The surface this binder covers combines a strand near the target's N-terminus with the neighbouring helix, whose exposed face runs from small side chains to acidic ones. The target is a RimJ/RimL family protein N-acetyltransferase from Actinomycetes, and the binder is a 64-residue minibinder. All structures and effects here come from a prediction model, and real binding may differ.

The target sequence: MDSAVLRRWRHDDLAEVHGVVTEALPHLRPWMPWAAGDYPLDVAAEFLDLCDRNWRSGDAYTYAITVDGAIAGCISLERRIGPGGLEIGYWLHPDHTGRGLATTSTAALIDEAFALPGIDRVEIWHDAANTASQGVPQRLGFTCVDRRSATRGPKNSGDDGIDVIWRLSRPPQQ

The starting binder: RDRTIYLQYFREGDGLDVIITVVVDDDDDDDDDDVVPVIRGRFDASGRLLSARYSDDDDYIVLR

A model of the two together, with the target as the first chain:
Amino acid sequence: MDSAVLRRWRHDDLAEVHGVVTEALPHLRPWMPWAAGDYPLDVAAEFLDLCDRNWRSGDAYTYAITVDGAIAGCISLERRIGPGGLEIGYWLHPDHTGRGLATTSTAALIDEAFALPGIDRVEIWHDAANTASQGVPQRLGFTCVDRRSATRGPKNSGDDGIDVIWRLSRPPQQ
Amino acid sequence: RDRTIYLQYFREGDGLDVIITVVVDDDDDDDDDDVVPVIRGRFDASGRLLSARYSDDDDYIVLR
């Protein structure tokens, strides 16, 4: 892998994201609430429409992760953790894991987050049972700031029901 | 506004350098897309960020 591109999702991504998610579904289902059921074409279309609406409103900035022009995953900044904060979420097709793609994509979005006015922190949340997910915030110097009983949405099949919360604060401006 | 983020990877020894370039299309159809500061990150074989710098000055940004 010599390069990757993070870009906005487009409506003509529909067939590709449907195929990529369908193939990745067994890998995603233990951890992603939206992957618990089937992923038909109309659900993929709703995802693309939601990405567009949220980008326009500023509620979320959701990127396709592409490698050689092909969809490899998704990474987003979401206004879900209260004023001044953005949550980073991502998923990768299993064929694209273990190559630094999630870490480097997250590093890029940290800089994007802190370029926005009023943002003073970013967070990454994962269930305690998802031990593979802790690597990204560990490698990027996040601090684990909390472990709490999960209250956001249904318990996924892999979950212990404990949210692990990692935070990176804006560096002091000099 | 449309934003595109380019990640370019370079292998140096057992490490991985990355150049991060952000291109902003503001939909005003100006002469060219705006190019914002490039972040270059150096990662070890485990994916740990070792250093980063902006393209338009010499200061490092250390992610925590």
């Amino acid at each position: 892998m010599d390069s990757a591109v993070l870009r906005r999702w487009r409506h003509d991504d529909l067939a590709e994201v449907h195929g990529v998610v369908t193939e990745a579904l067994p890998h995603l289902r233990p951890w992603m609430p939206w992957a618990a059921g089937d992923y038909p074409l109309d659900v993929a279309a709703e995802f693309l429409d939601l990405c567009d609406r949220n980008w326009r409103s500023g509620d979320a900035y959701t990127y396709a992760i592409t490698v050689d022009g092909a969809i490899a995953g998704c990474i987003s900044l979401e206004r879900r953790i209260g004023p001044g904060g953005l949550e980073i979420g991502y998923w990768l097709h299993p064929d694209h894991t273990g190559r630094g793609l999630a870490t480097t994509s997250t590093a890029a979005l940290i800089d994007e987050a802190f370029a926005l006015p009023g943002i003073d922190r970013v967070e990454i949340w994962h269930d305690a049972a998802n031990t593979a997910s802790q690597g990204v915030p560990q490698r990027l110097g996040f601090t684990c700031v909390d472990r709490r009983s999960a209250t956001r949405g249904p318990k996924n099949s892999g979950d212990d029901g404990i949210d692990v919360i990692w935070r990176l604060s804006r560096p002091p401006q000099q | 506004r449309d934003r595109t983020i380019y990640l370019q990877y370079f292998r140096e020894g057992d490490g991985l350098d990355v150049i991060i370039t952000v291109v902003v299309d503001d939909d005003d159809d100006d002469d060219d897309d705006d190019v914002v500061p490039v972040i270059r990150g150096r990662f070890d074989a485990s994916g740990r960020l070792l250093s980063a710098r902006y393209s338009d000055d010499d200061d490092y940004i250390v992610l925590r």

The binder's first strand pairs with the target's backbone at D2, A4 and L6, while its other strands lie against the helix around T104 to E112. We compare each mutant with the parent, the best design so far. Swaps always name binder residues.

We begin with R11F/R48A. R11, on the first strand, has no steady target contact, and the loop residue R48 only grazes the target's Q138 and R139. Predicted binding is much weaker, and the model cannot place the mutant reliably. Such sparse contacts do not explain so large a loss.

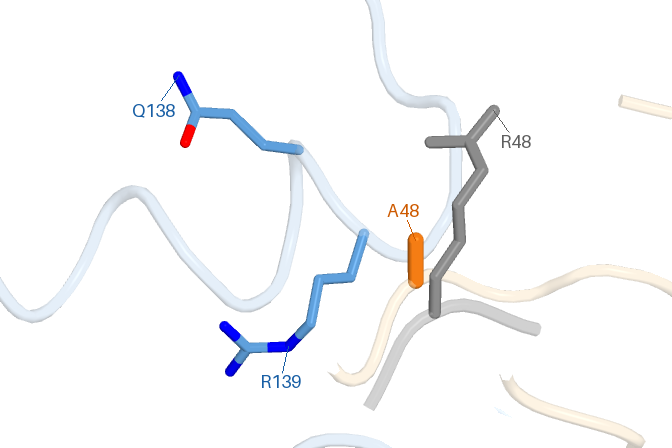
R48A overlaid on the parent's pose near target Q138 and R139, with the old side chain gray, the new one orange and target residues blue, as in all the close-ups. Dashes in these pictures mark polar contacts in a single prediction; a bond that most other predictions lack is treated as absent in the text.

I39K/F43K changes the third strand, where I39 rests against the target's D111 and F43 against its T103 and T104. The pair is predicted to impair binding, and no dependable pose emerges. Lysines may be poor substitutes for hydrophobic side chains covering this helix, even with an acid nearby.

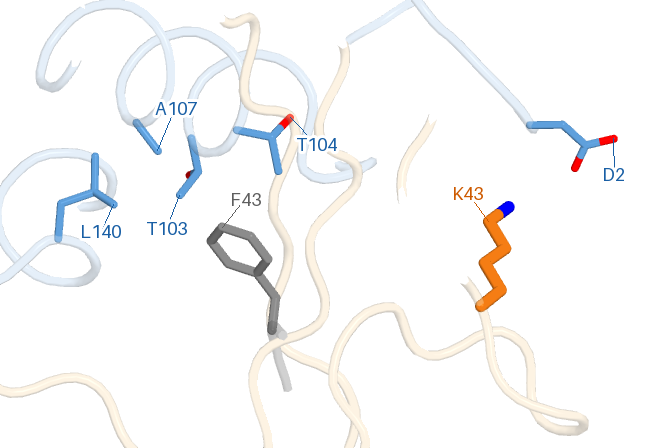
F43K overlaid on the parent's pose, with target T103, T104 and A107.

In R3D/Y9R, both swaps fall on the first strand. R3 lies against the target's W55 and forms a salt bridge with its E112. Y9 pairs with the backbone of target D2, packs against M1 through S3 and T104, and hydrogen-bonds to T104. Predicted binding is weaker, with an uncertain pose. Putting an acid near E112 could be responsible, as could losing the aromatic ring.

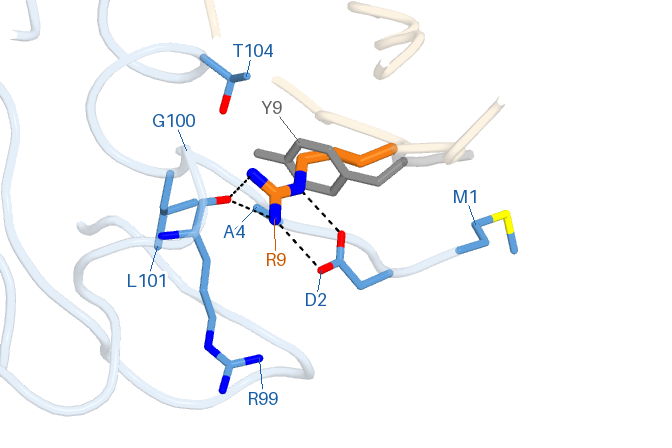
Y9R with target M1, D2 and T104.

Next is Q8K/L63M. Q8 brushes the target's D2 and S3, and L63, in the binder's tail, makes no lasting contact. Predicted binding is essentially unchanged. The lysine is as peripheral as the glutamine was, and the methionine stays off the target.

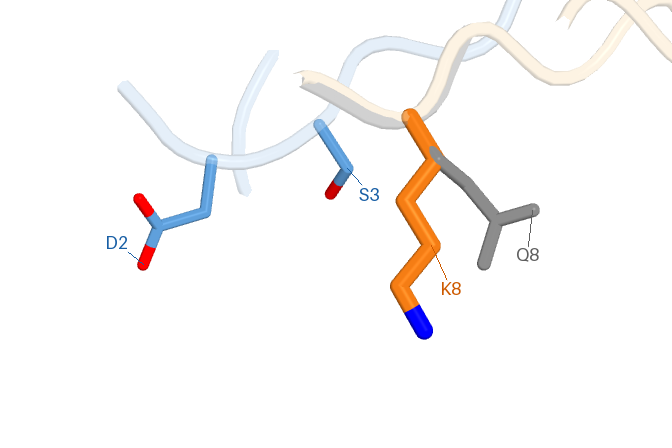
Q8K with target D2 and S3.

I5S/Y54D involves the first and fourth strands. I5 pairs with the backbone of target L6 and nestles among L6, Y63 and E112, while Y54 hydrogen-bonds to target D111. These swaps are predicted to weaken binding greatly, and the binder has no settled placement. Serine probably leaves a hydrophobic space unfilled, and aspartate may repel D111.

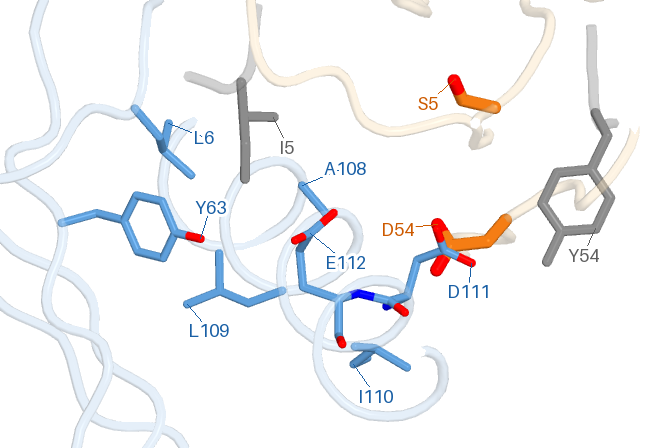
I5S and Y54D overlaid on the parent's pose, with target L6, Y63, D111 and E112.

Now take R1M/Y9F. R1 makes a backbone hydrogen bond with the target's W55, and Y9 offers both its ring and its hydroxyl to target T104. Predicted binding comes out weaker, without a trustworthy pose. The mutant loses a positive charge and a hydroxyl together, so we cannot assign the cost to either.

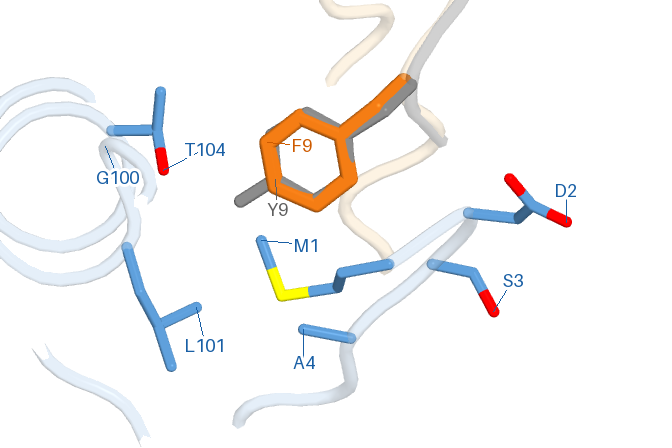
Y9F with target M1, D2, S3 and T104.

I5S/R48A combines swaps we have met separately, at the isoleucine beside target L6 and Y63 and the arginine skimming target Q138 and R139. Here predicted binding is far weaker, and the pose is unresolved. Lost packing at I5 is a plausible cause, but R48A has already appeared in a mutant that fared badly.

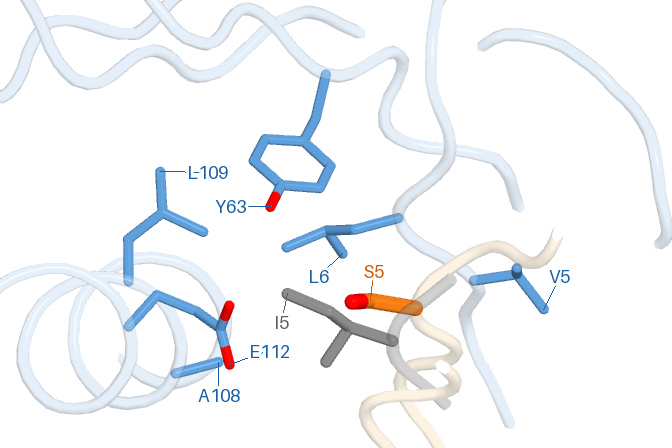
I5S overlaid on the parent's pose, with target L6, Y63 and E112.

With L7F/V18A we reach L7, which pairs with the backbone of target A4 and sits among A4, L6 and T104. V18, on the second strand, just reaches T104. The mutant is predicted to impair binding severely, and its position is uncertain. A ring may be too bulky between the target's strand and helix, and alanine might also loosen the binder's own packing.

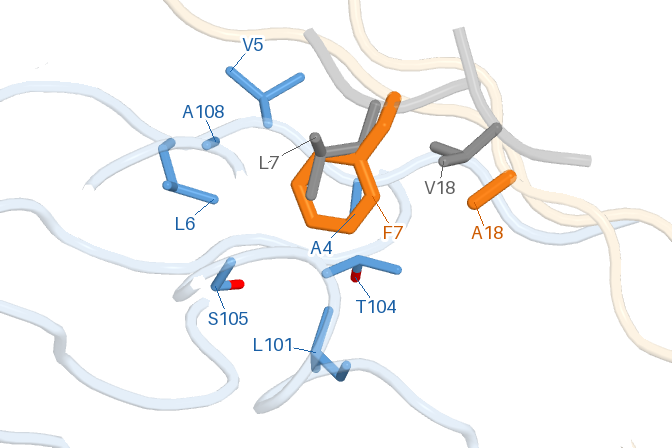
L7F and V18A with target A4, L6 and T104.

R3E/I39K alters the arginine that bridges to target E112 and the isoleucine lying on target D111. Predicted binding is much weaker, with no reliable pose. As with aspartate, an acid at position 3 would be expected to repel E112, though the lysine may share the blame.

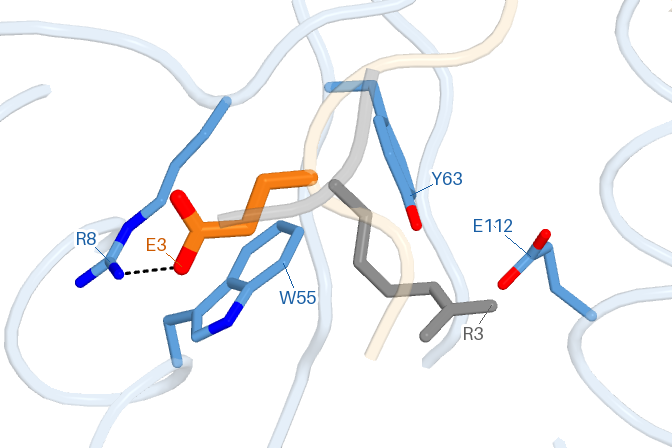
R3E with target R8, W55, Y63 and E112.

L7I/Y9F makes conservative swaps at the leucine and tyrosine that both meet target T104. Together they are predicted to weaken binding. The strand pairing survives and binder I5 gains contact with target A108, but I7 no longer packs against target A4, and F9 loses both M1 and the hydrogen bond to T104. Earlier branching of the side chain may suit position 7 poorly, although neither swap is isolated.

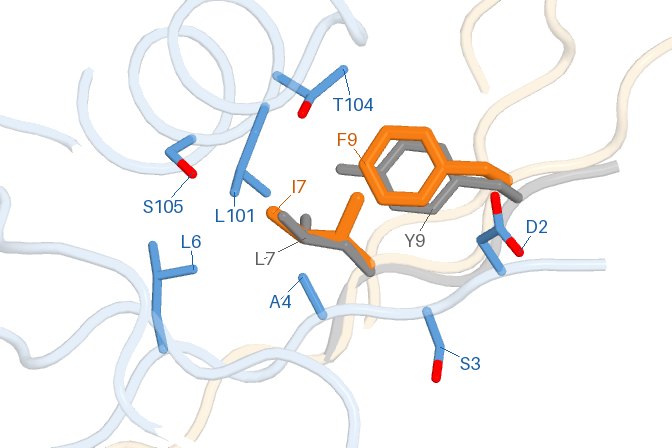
L7I and Y9F with target D2, A4, L6 and T104.

In T4Y/L7F, T4 lightly touches the target's V5 and L6, while L7 occupies its place between target A4, L6 and T104. Predicted binding is far weaker, and the model finds no convincing arrangement. Phenylalanine at position 7 has now fared badly with different partners, which suggests crowding.

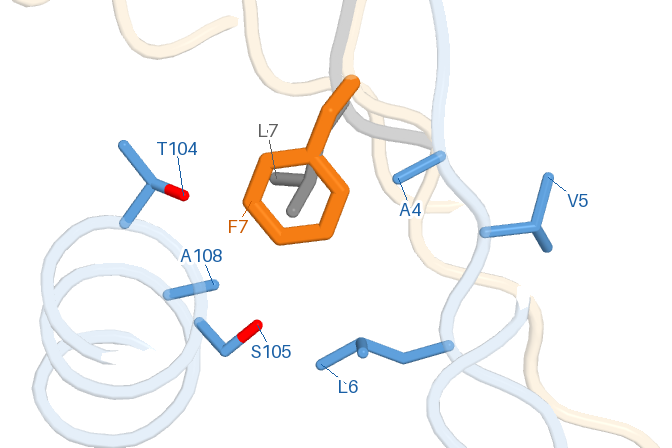
L7F with target A4, L6, T104 and A108.

R11K/P37K changes residues on the first and third strands, neither in steady contact with the target. This pair is predicted to improve binding greatly. K37 forms salt bridges with the target's D111 and E112, while K11 stays out of contact and binder R1 loses its hydrogen bond to target W55. Charge pairing with the acidic patch is the likeliest explanation, though the swaps are not tested apart. Both carry forward into the new parent.

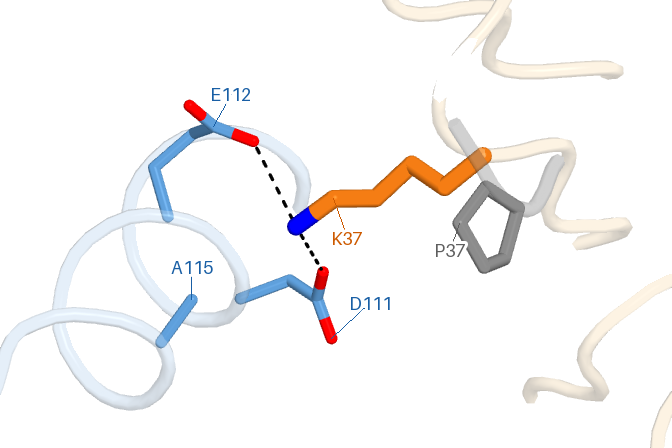
P37K with target D111, E112 and A115.

On that parent we try D2Y/R3G. The binder's D2 now only grazes target R8, and R3 still bridges to target E112. Predicted binding is weaker. The tyrosine finds no steady partner, and the glycine merely skims target L6, R7, R8 and Y63, although binder I5 picks up target A108. Losing the salt bridge would fit every swap at position 3, and glycine may also loosen the strand.

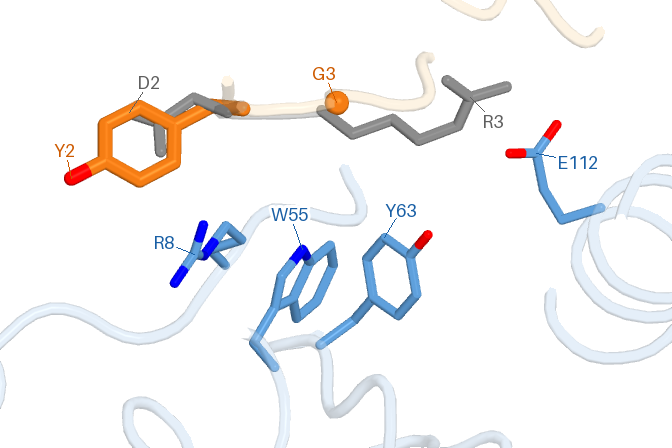
D2Y and R3G with target R8, W55, Y63 and E112.

Then comes R1D/G41F. R1 is in marginal contact with the target's R8 and W55, and G41, on the third strand, has no steady contact. Predicted binding is stronger. F41 settles onto target A107 and A108, and D1 makes a backbone hydrogen bond with target R8. Elsewhere, binder L7 packs against target T104 and binder V22 lets go of target E112. Small alanines plausibly leave room for a ring to bury new surface, but either swap may contribute. This mutant becomes the parent.

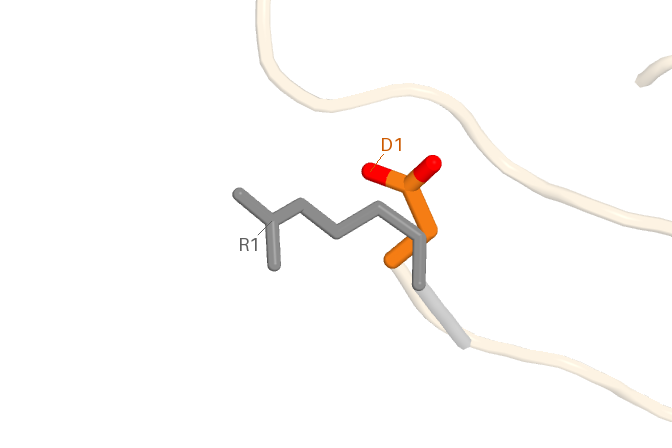
R1D, with no target residue close enough to be drawn.

I5F/F43N changes the isoleucine among target L6, Y63 and E112 and the phenylalanine on target T104. It is predicted to weaken binding sharply, leaving no credible pose. Position 5 may need a medium-sized side chain, with serine too small and phenylalanine too large. Asparagine at 43, like lysine earlier, also removes hydrophobic cover.

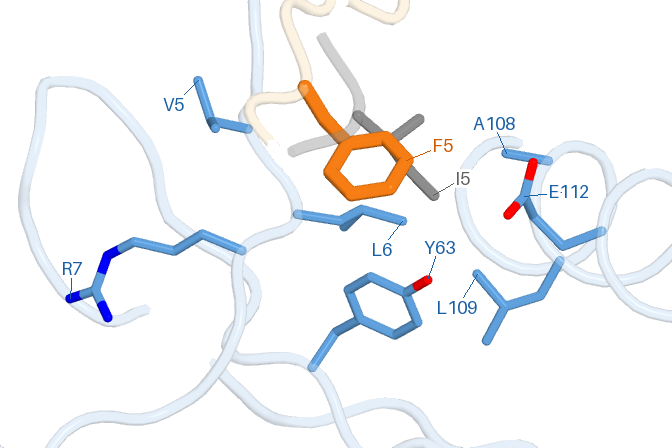
I5F overlaid on the parent's pose, with target L6, Y63 and E112.

Y9F/S51G pairs the tyrosine that hydrogen-bonds to target T104 with a fourth-strand serine away from the interface. Predicted binding stays about level. F9 keeps the backbone pairing and packs against target M1 through A4 and T104, while G51 makes no contact. The hydroxyl appears dispensable in this parent, so the earlier losses with Y9F may reflect its partner swaps or the older background.

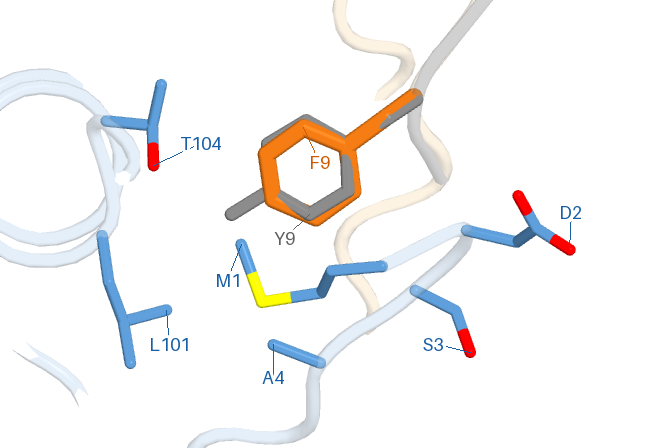
Y9F with target M1, D2, S3, A4 and T104.

For Q8R/D59E, the glutamine skirts target D2 and S3, and the loop aspartate has no steady partner. We see little change in predicted binding. Like lysine before it, the arginine gains no salt bridge with target D2, and E59 remains out of contact.

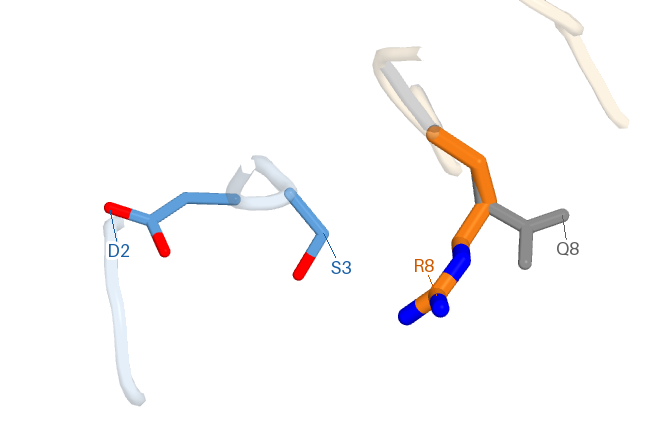
Q8R with target D2 and S3.

Q8R/F10R joins that same peripheral position with F10, a first-strand residue that does not engage the target. Predicted binding is about the same. The arginine at 8 only brushes target D2 and S3, and R10 finds no partner, so added positive charge seems to achieve little here.

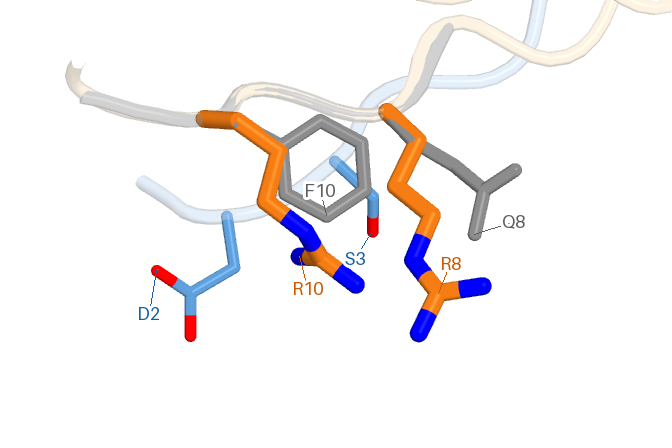
Q8R and F10R with target D2 and S3.

Y9F/F10R changes the tyrosine against the target's N-terminus and T104, along with its non-contacting neighbour. The swaps leave predicted binding much as it was. F9 retains the backbone pairing and packs against target D2 through A4 and T104, and R10 stays clear. Again, the ring seems sufficient in this parent.

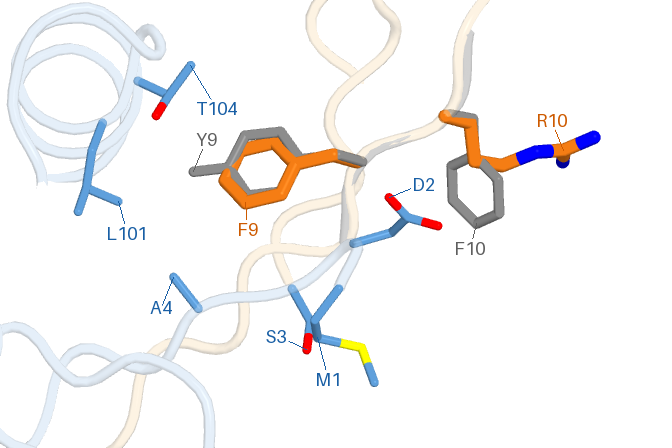
Y9F and F10R with target D2, S3, A4 and T104.

The best design is therefore R1D/R11K/P37K/G41F. Its predicted binding is much stronger than the starting binder's, and its interface is modelled with confidence.

Its sequence: DDRTIYLQYFKEGDGLDVIITVVVDDDDDDDDDDVVKVIRFRFDASGRLLSARYSDDDDYIVLR

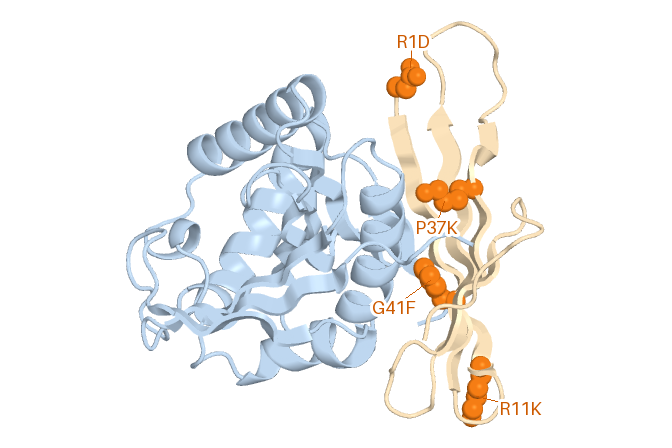
The final complex, with the target pale blue, the binder pale orange and side chains that differ from the start as orange spheres.

What does this target want? The predictions favor a binder strand paired with target D2, A4 and L6, carrying medium-sized aliphatic side chains at I5 and L7 and an aromatic ring at position 9. Over the helix, they favor hydrophobic cover: F43 on target T104, F41 on A107 and A108, I20 on A108 and I39 against D111. The target's acidic D111 and E112 suit basic partners at binder positions 3 and 37, with Y54 hydrogen-bonding to D111. The binder's R48 and L49 also meet target R139 and L140 in the final model, so that loop is worth preserving.

Because the swaps come in pairs, the cautions are inferences. The predictions argue against acids at binder positions 3 and 54, rings at 5 and 7, serine at 5, and polar replacements at 39 and 43. Positions 8, 10, 51, 59 and 63 appear to tolerate the swaps tried, without any predicted gain in binding.